User: The target is transcription termination factor NusA from Microcoleaceae.

Target sequence: MAKDIDVDEEQLHRFIEALAAFQQVTTEKLQSVETSWNQCDQTWKGASKNQLTTDFVRTKQAIESALAAGDDAQKWLERFNEIVREFERY

Starting minibinder sequence: MKEELKKELKETAKETKKSADDVVKGPEELAKGSGTGSVEETVSKMAESIKKQASKAIAAAAE

This is the structural model for those sequences.
């Protein structure tokens, strides 16, 4: 039980840092392209808009799914670290 | 304008995938190099899920 955890703590910490960077950078880039999209969308009409709208929505949803997966991982790691700390301190 | 927006969308998807690939480097090496515990397996699965979702963004932008 006390040794369920067998992981290189330094590699785990690097993963946590990379994940935080991923979340921040990806959120900023998505917001930027969505802003550009919204500005263009208001003045644009026609069948080609419908195709590009579909591409934008699908891309946005996929990026949001990646961000959600990253957020879930961050929450799991925070809980995991709390559990490990309690074991070692007790 | 439309072409610039399509290009920006594709670039955003590419940068998302590149960042996701950077995230998975550590866990993939850890999972391959050690006798695996449940924590290492869980971390690798989370990283792979992130990579899989980011890859969908590339496919969506290419269409």
């Amino acid at each position: 039980m006390a040794k369920d955890i067998d992981v290189d703590e330094e590699q785990l910490h690097r993963f946590i840092e990379a994940l935080a960077a991923f979340q921040q950078v990806t959120t900023e880039k998505l917001q930027s392209v969505e802003t550009s999209w919204n500005q263009c969308d208001q003045t644009w009409k026609g069948a080609s808009k419908n195709q590009l709208t579909t591409d934008f929505v699908r891309t946005k949803q996929a990026i949001e799914s990646a961000l959600a997966a990253g957020d879930d991982a961050q929450k799991w790691l925070e809980r995991f670290n709390e559990i490990v700390r309690e074991f070692e301190r007790y | 304008m439309k072409e610039e927006l399509k290009k920006e969308l594709k670039e955003t998807a590419k940068e998302t995938k590149k960042s996701a690939d950077d995230v998975v480097k550590g866990p993939e090496e850890l999972a391959k190099g050690s006798g695996t515990g449940s924590v290492e397996e869980t971390v690798s699965k989370m990283a792979e899920s992130i990579k899989k979702q980011a890859s969908k963004a590339i496919a969506a932008a290419a269409e």

Expert: All structures and binding effects here are computed predictions, not measurements.

User: What does Ala20Leu do in the binder's first helix?

Expert: The starting design has no reliable placement on the target, so Ala20 has no assignable partners. The mutant ranks lower. Its placement is also uncertain, leaving no contacts to explain the drop.

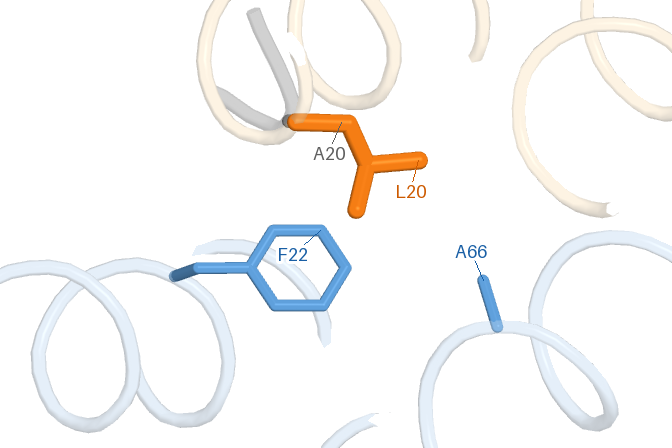
Ala20Leu near target Phe22 and Ala66, with the old side chain gray, the new one orange and target residues blue. In every panel, a dashed line is a polar contact in that particular model; only those that persist from model to model count as bonds in the text.

User: What about Ala20Val together with Ser38Gln in the second helix?

Expert: Neither original residue has dependable contacts. Predicted binding is reduced. The binder still lacks a settled position, and the effects of the two replacements cannot be separated.

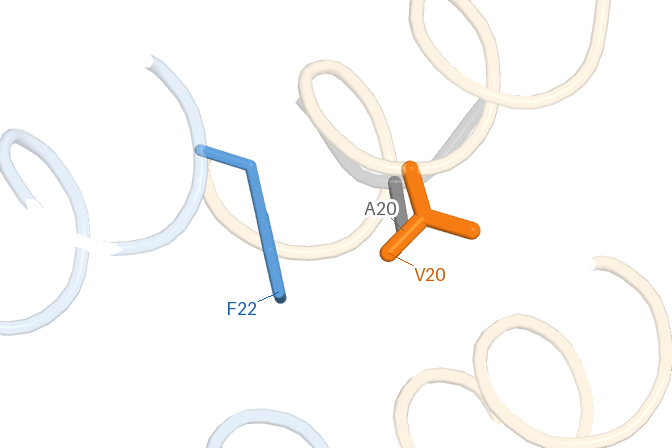
Ala20Val beside target Phe22.

User: And Glu11Asp in the first helix?

Expert: Glu11's partners are likewise unknown. The ranking is about the same. Shortening this acidic side chain leaves the docking unresolved, and the starting design stays.

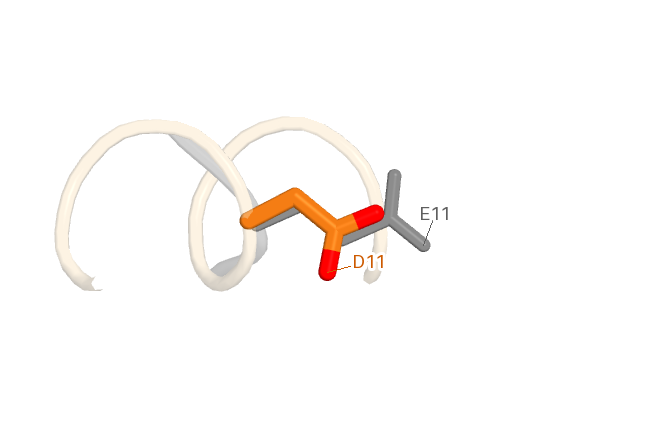
Glu11Asp, with no target residue near enough to draw.

User: How do Glu15Lys and Ile50Leu fare together?

Expert: Glu15 in the first helix and Ile50 in the second have no trustworthy contacts. The modelled interaction gets weaker. With no reliable complex, neither the charge reversal nor the altered branching can be blamed.

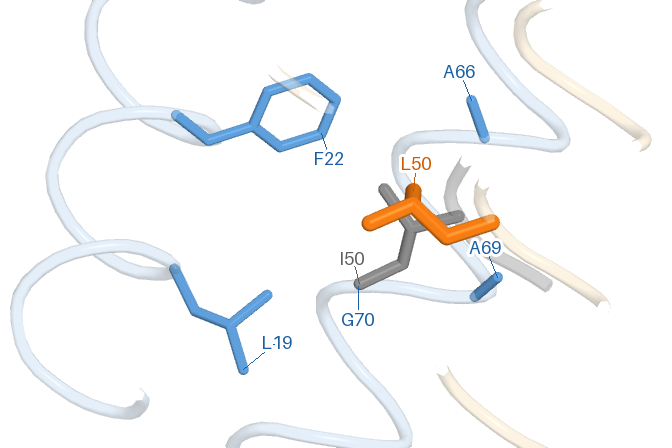
Ile50Leu among target Leu19, Phe22, Ala66, Ala69 and Gly70.

User: What about Thr16Glu with Gln53Val?

Expert: Thr16 lies in the first helix and Gln53 in the second, both without defined partners. This mutant ranks lower. It too has no convincing placement, so the cause is unclear.

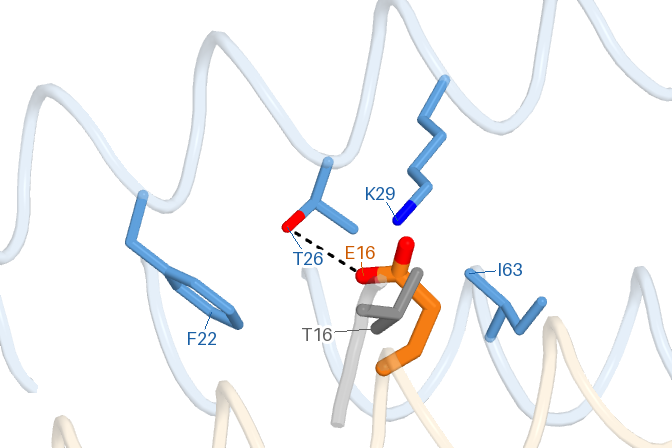
Thr16Glu near target Phe22, Thr26, Lys29 and Ile63.

User: And Thr12Gln with Ser19Trp?

Expert: Neither of these small first-helix residues has an assignable contact. Predicted binding is reduced. Both side chains grow, but the docking remains too uncertain to show whether crowding is responsible.

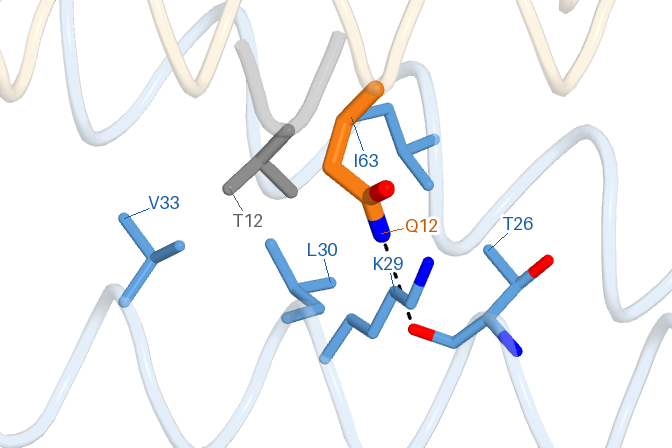
Thr12Gln near target Thr26, Lys29, Leu30, Val33 and Ile63.

User: What does Pro27Ala do?

Expert: Pro27 sits in the first helix, with no established partner. The mutant ranks far higher and becomes the best design so far. The binder now adopts a well-defined position, with Ala27 against target Phe15. Proline lacks the amide hydrogen used in helical hydrogen bonds and restricts the backbone, so removing it probably lets this stretch take a shape that fits the target.

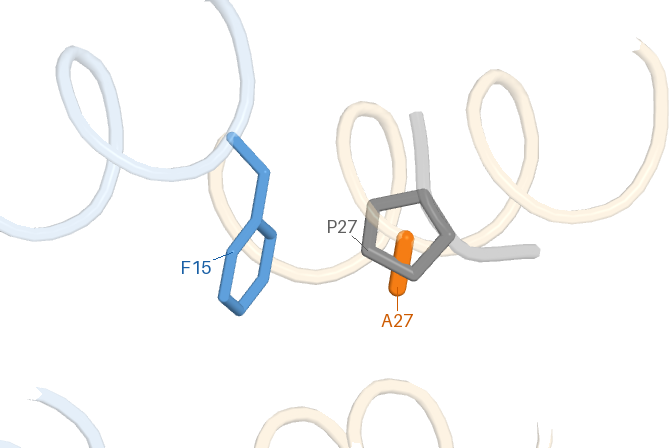
Pro27Ala beside target Phe15.

User: With Ala27 carried forward, what about Gln53Phe?

Expert: Gln53 rests against target Ser65 and Ala66. The modelled interaction gets weaker. Phe53 keeps those neighbours and binder Leu30 reaches target Phe15, but binder Ser34 loses its hydrogen bond to the backbone of target Asp8. The rigid ring may disturb how the binder sits.

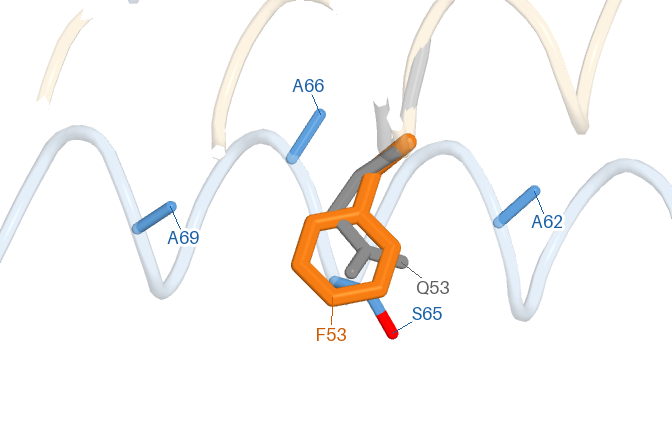
Gln53Phe near target Ala62, Ser65, Ala66 and Ala69.

User: And Ala60Pro, late in the second helix?

Expert: Ala60 contacts target Arg58 and Thr59. Predicted binding is essentially unchanged, and alanine stays. Pro60 only grazes target Arg58, binder Ala57 leaves target Ile63, and the backbone of binder Ala61 loses its hydrogen bond to target Thr59. This end of the helix seems to tolerate some loosening.

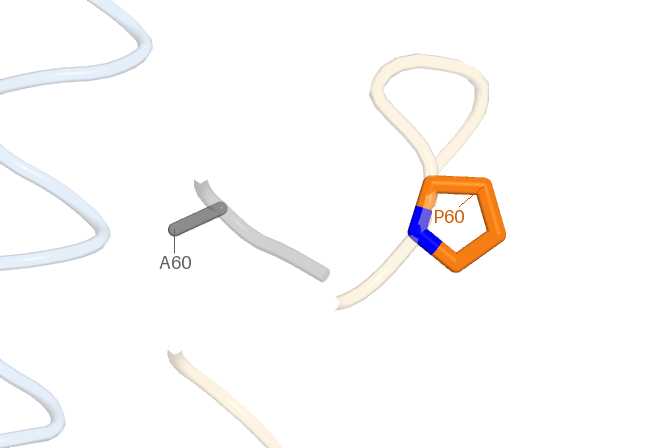
Ala60Pro, with the old binder overlaid on the new pose and no target residue near enough to draw.

User: What about Glu40Tyr in the same helix?

Expert: Glu40 lightly brushes target Asp6 and Val7. The mutant ranks lower. Tyr40 finds no lasting partner, so the ring may simply be left exposed, though the contacts explain little here.

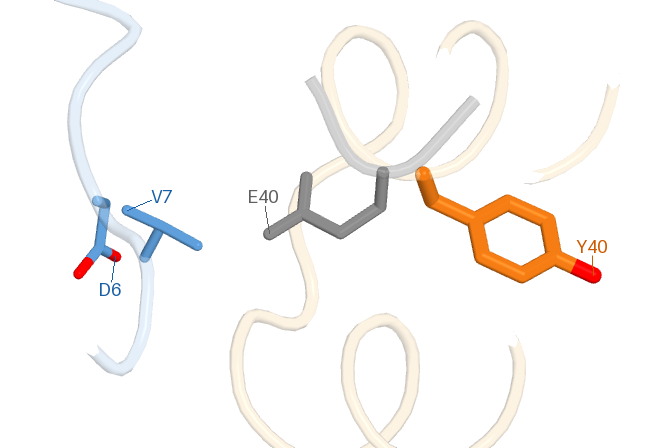
Glu40Tyr near target Asp6 and Val7.

User: How does Leu5Phe fare, early in the first helix?

Expert: Leu5 lies against target Ser36, Trp37, Cys40, Trp44 and Leu52. Predicted binding is improved, making this the best design so far. On the target, Phe5 keeps Ser36, Trp37 and Leu52 while exchanging Cys40 and Trp44 for Val33 and Phe56. Binder Lys6 gains a salt bridge to target Asp55, and binder Lys2 leaves target Ser48. The larger ring probably fills this aromatic, hydrophobic patch better.

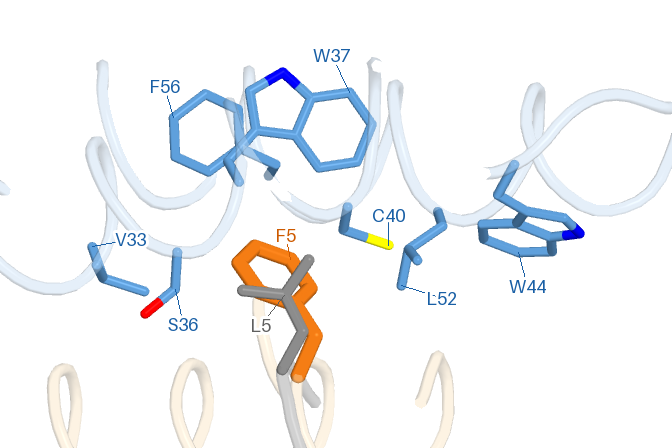
Leu5Phe among target Val33, Ser36, Trp37, Cys40, Trp44, Leu52 and Phe56.

User: What does Gln53Phe do now that Phe5 is in place?

Expert: Gln53 still touches target Ser65 and Ala66. The modelled interaction gets much weaker. The binder shifts, bringing Phe53 onto target Trp37, Leu52, Asp55, Phe56 and Thr59. Binder Phe5 loses target Val33 and Phe56, and binder Lys6 loses target Leu52. Binder Thr12, Leu30 and Thr42 pick up target Val33, Phe15 and Ala66, respectively. The ring again seems ill suited to glutamine's site, and here it may also compete for Phe5's patch.

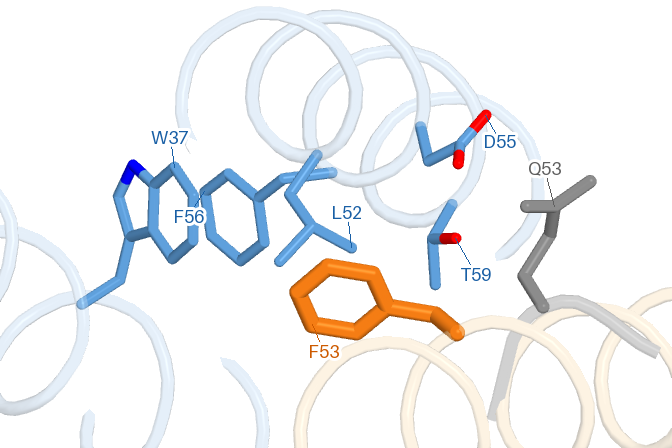
Gln53Phe near target Trp37, Leu52, Asp55, Phe56 and Thr59, with the old binder overlaid on the new pose.

User: What about Met1Phe with Ala20Leu?

Expert: Met1, in the opening loop, touches target Cys40, while Ala20 sits against target Phe22. Predicted binding is sharply reduced, and the binder no longer docks reliably. Every mutant enlarging position 20 ranks lower, which suggests crowding against target Phe22, although Phe1 may contribute here.

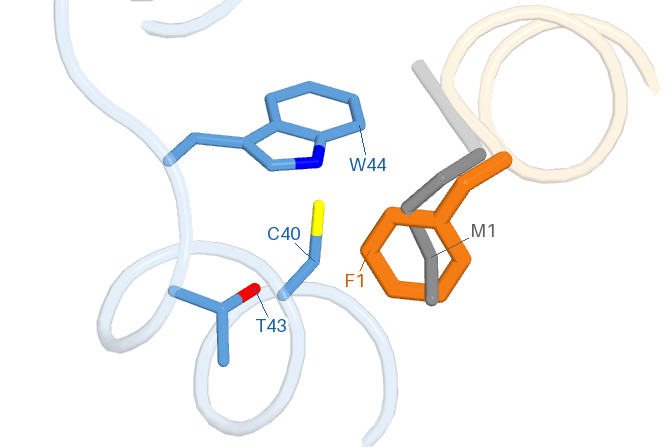
Met1Phe near target Cys40, Thr43 and Trp44.

User: And Lys2Tyr with Leu9Asn, both in the first helix?

Expert: Lys2 leans on target Trp44, and Leu9 contacts target Val33, Asp55, Phe56 and Thr59. The pair ranks lower. Tyr2 touches target Trp44 and Leu52, while Asn9 retains only target Thr59, forming a hydrogen bond to it. Binder Lys6 also loses its salt bridge. Lost hydrophobic packing at position 9 is a plausible cause, but neither replacement is isolated.

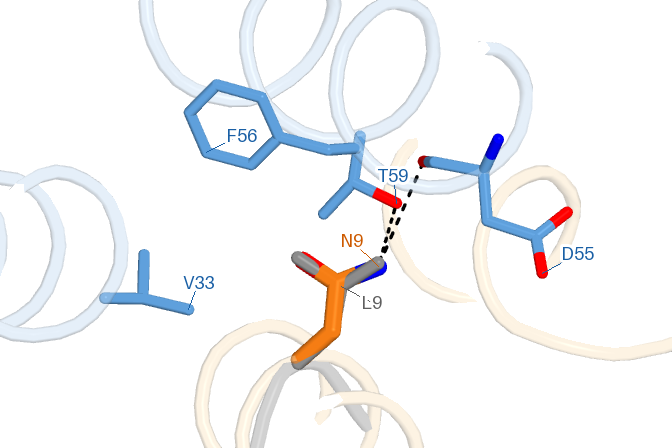
Leu9Asn near target Val33, Asp55, Phe56 and Thr59.

User: What does Lys2Met do alone?

Expert: Lys2's partner is target Trp44. The ranking hardly moves, so lysine stays. Met2 keeps that contact and adds target Ser48 and Leu52, suggesting that extra packing at this edge is worth little.

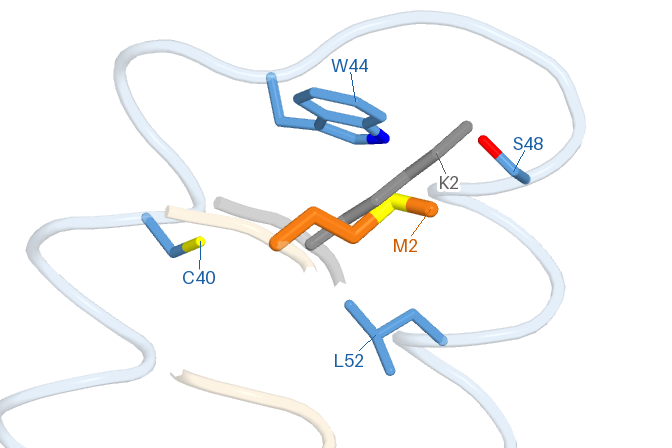
Lys2Met near target Cys40, Trp44, Ser48 and Leu52.

User: How about Ala27Ser?

Expert: Ala27 sits against target Phe15. The modelled interaction holds about steady, and alanine is retained. Ser27 touches the same ring, and binder Ser34 gains contact with target Val7. Either small residue serves, supporting the idea that the earlier gain comes from removing proline.

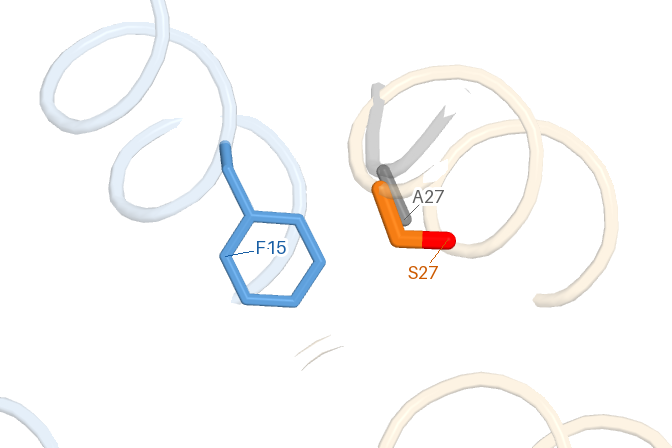
Ala27Ser beside target Phe15.

User: And Glu29Leu, nearby in the first helix?

Expert: Glu29 only skims target Gln11. Predicted binding is about the same, so the replacement is not kept. Leu29 makes an equally faint contact, probably burying too little surface for its hydrophobicity to matter.

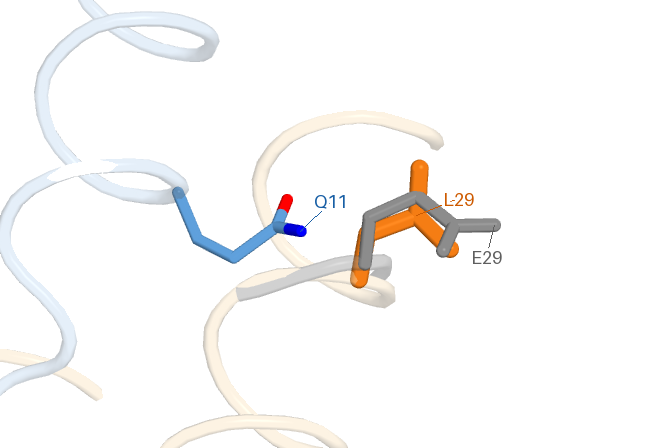
Glu29Leu beside target Gln11.

User: What happens with Gly33Ser and Glu63Asn together?

Expert: Gly33, late in the first helix, has no consistent partner, while Glu63 in the binder's tail forms a salt bridge with target Arg58. The modelled interaction gets stronger, and both replacements enter the best design so far. Ser33 lies against target Asp8 and hydrogen-bonds to it. Asn63 gives up the salt bridge and just brushes target Gln51 and Asp55, and binder Lys6 loses its bridge to target Asp55. The new hydrogen bond may outweigh these losses, but neither replacement can be credited separately.

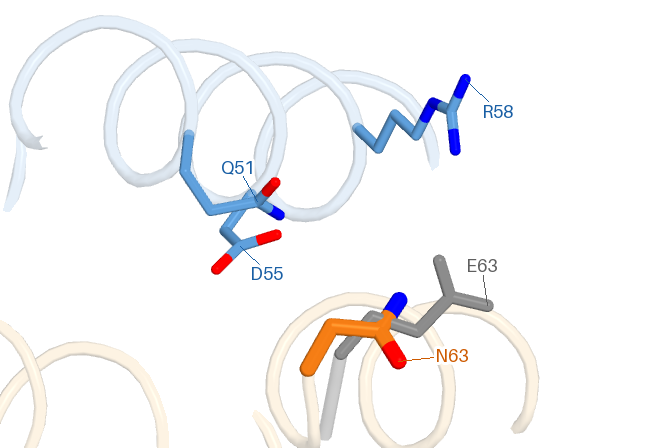
Glu63Asn near target Gln51, Asp55 and Arg58.

User: What about Gly26Thr in the first helix?

Expert: Gly26 makes marginal contact with target Phe15. The mutant ranks about level and is not carried forward. Thr26 meets target Arg14, Phe15 and Ala18, and binder Met1 reaches target Trp44. The contacts do not explain why this added packing brings no gain.

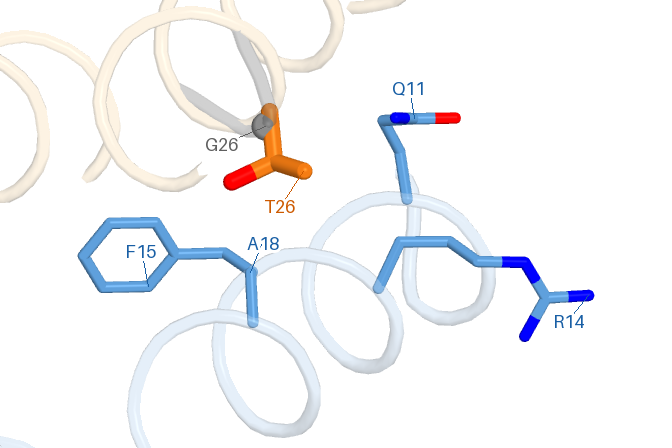
Gly26Thr near target Gln11, Arg14, Phe15 and Ala18.

User: Which design is best overall?

Expert: The one carrying Leu5Phe, Pro27Ala, Gly33Ser and Glu63Asn ranks far higher than the start and has a confidently predicted interface.

Final sequence: MKEEFKKELKETAKETKKSADDVVKGAEELAKSSGTGSVEETVSKMAESIKKQASKAIAAAAN

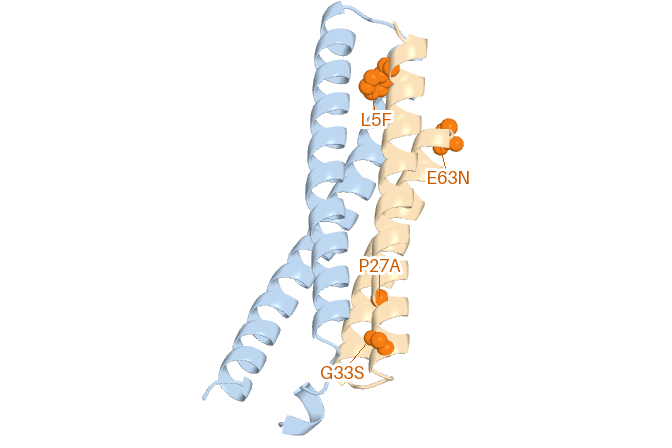
The final complex, with the target pale blue, the binder pale orange and side chains that differ from the start as orange spheres.

User: What does this target want from a binder?

Expert: The predictions favor two helices covering a long, largely hydrophobic surface. The clearest preferences are a small residue instead of proline at binder position 27, facing target Phe15, and phenylalanine at position 5, among target Val33, Trp37, Leu52 and Phe56. Hydrophobic binder Leu9 extends that patch, while binder Thr16, Ser19, Ala20 and Val23 surround target Phe22 with compact side chains.

On the second helix, binder Val39, Val43, Met46, Ile50 and Ala57 supply nonpolar contacts with target Phe80, Phe15, Trp76, Phe22 and Ile63, respectively, though their individual worth is untested. Polar links complete the modelled interface: binder Glu8 to target Ser32 and Ser36, binder Glu15 to target Lys29, and binder Ser33 and Ser34 to target Asp8. The support for Ser33 comes only in combination with Asn63.

The predictions disfavor extra bulk at binder position 20, phenylalanine at 53, tyrosine at 40 and, less certainly, a short polar residue at 9. More contact is not sufficient in itself, since added packing from Met2 or Thr26 leaves predicted binding about the same.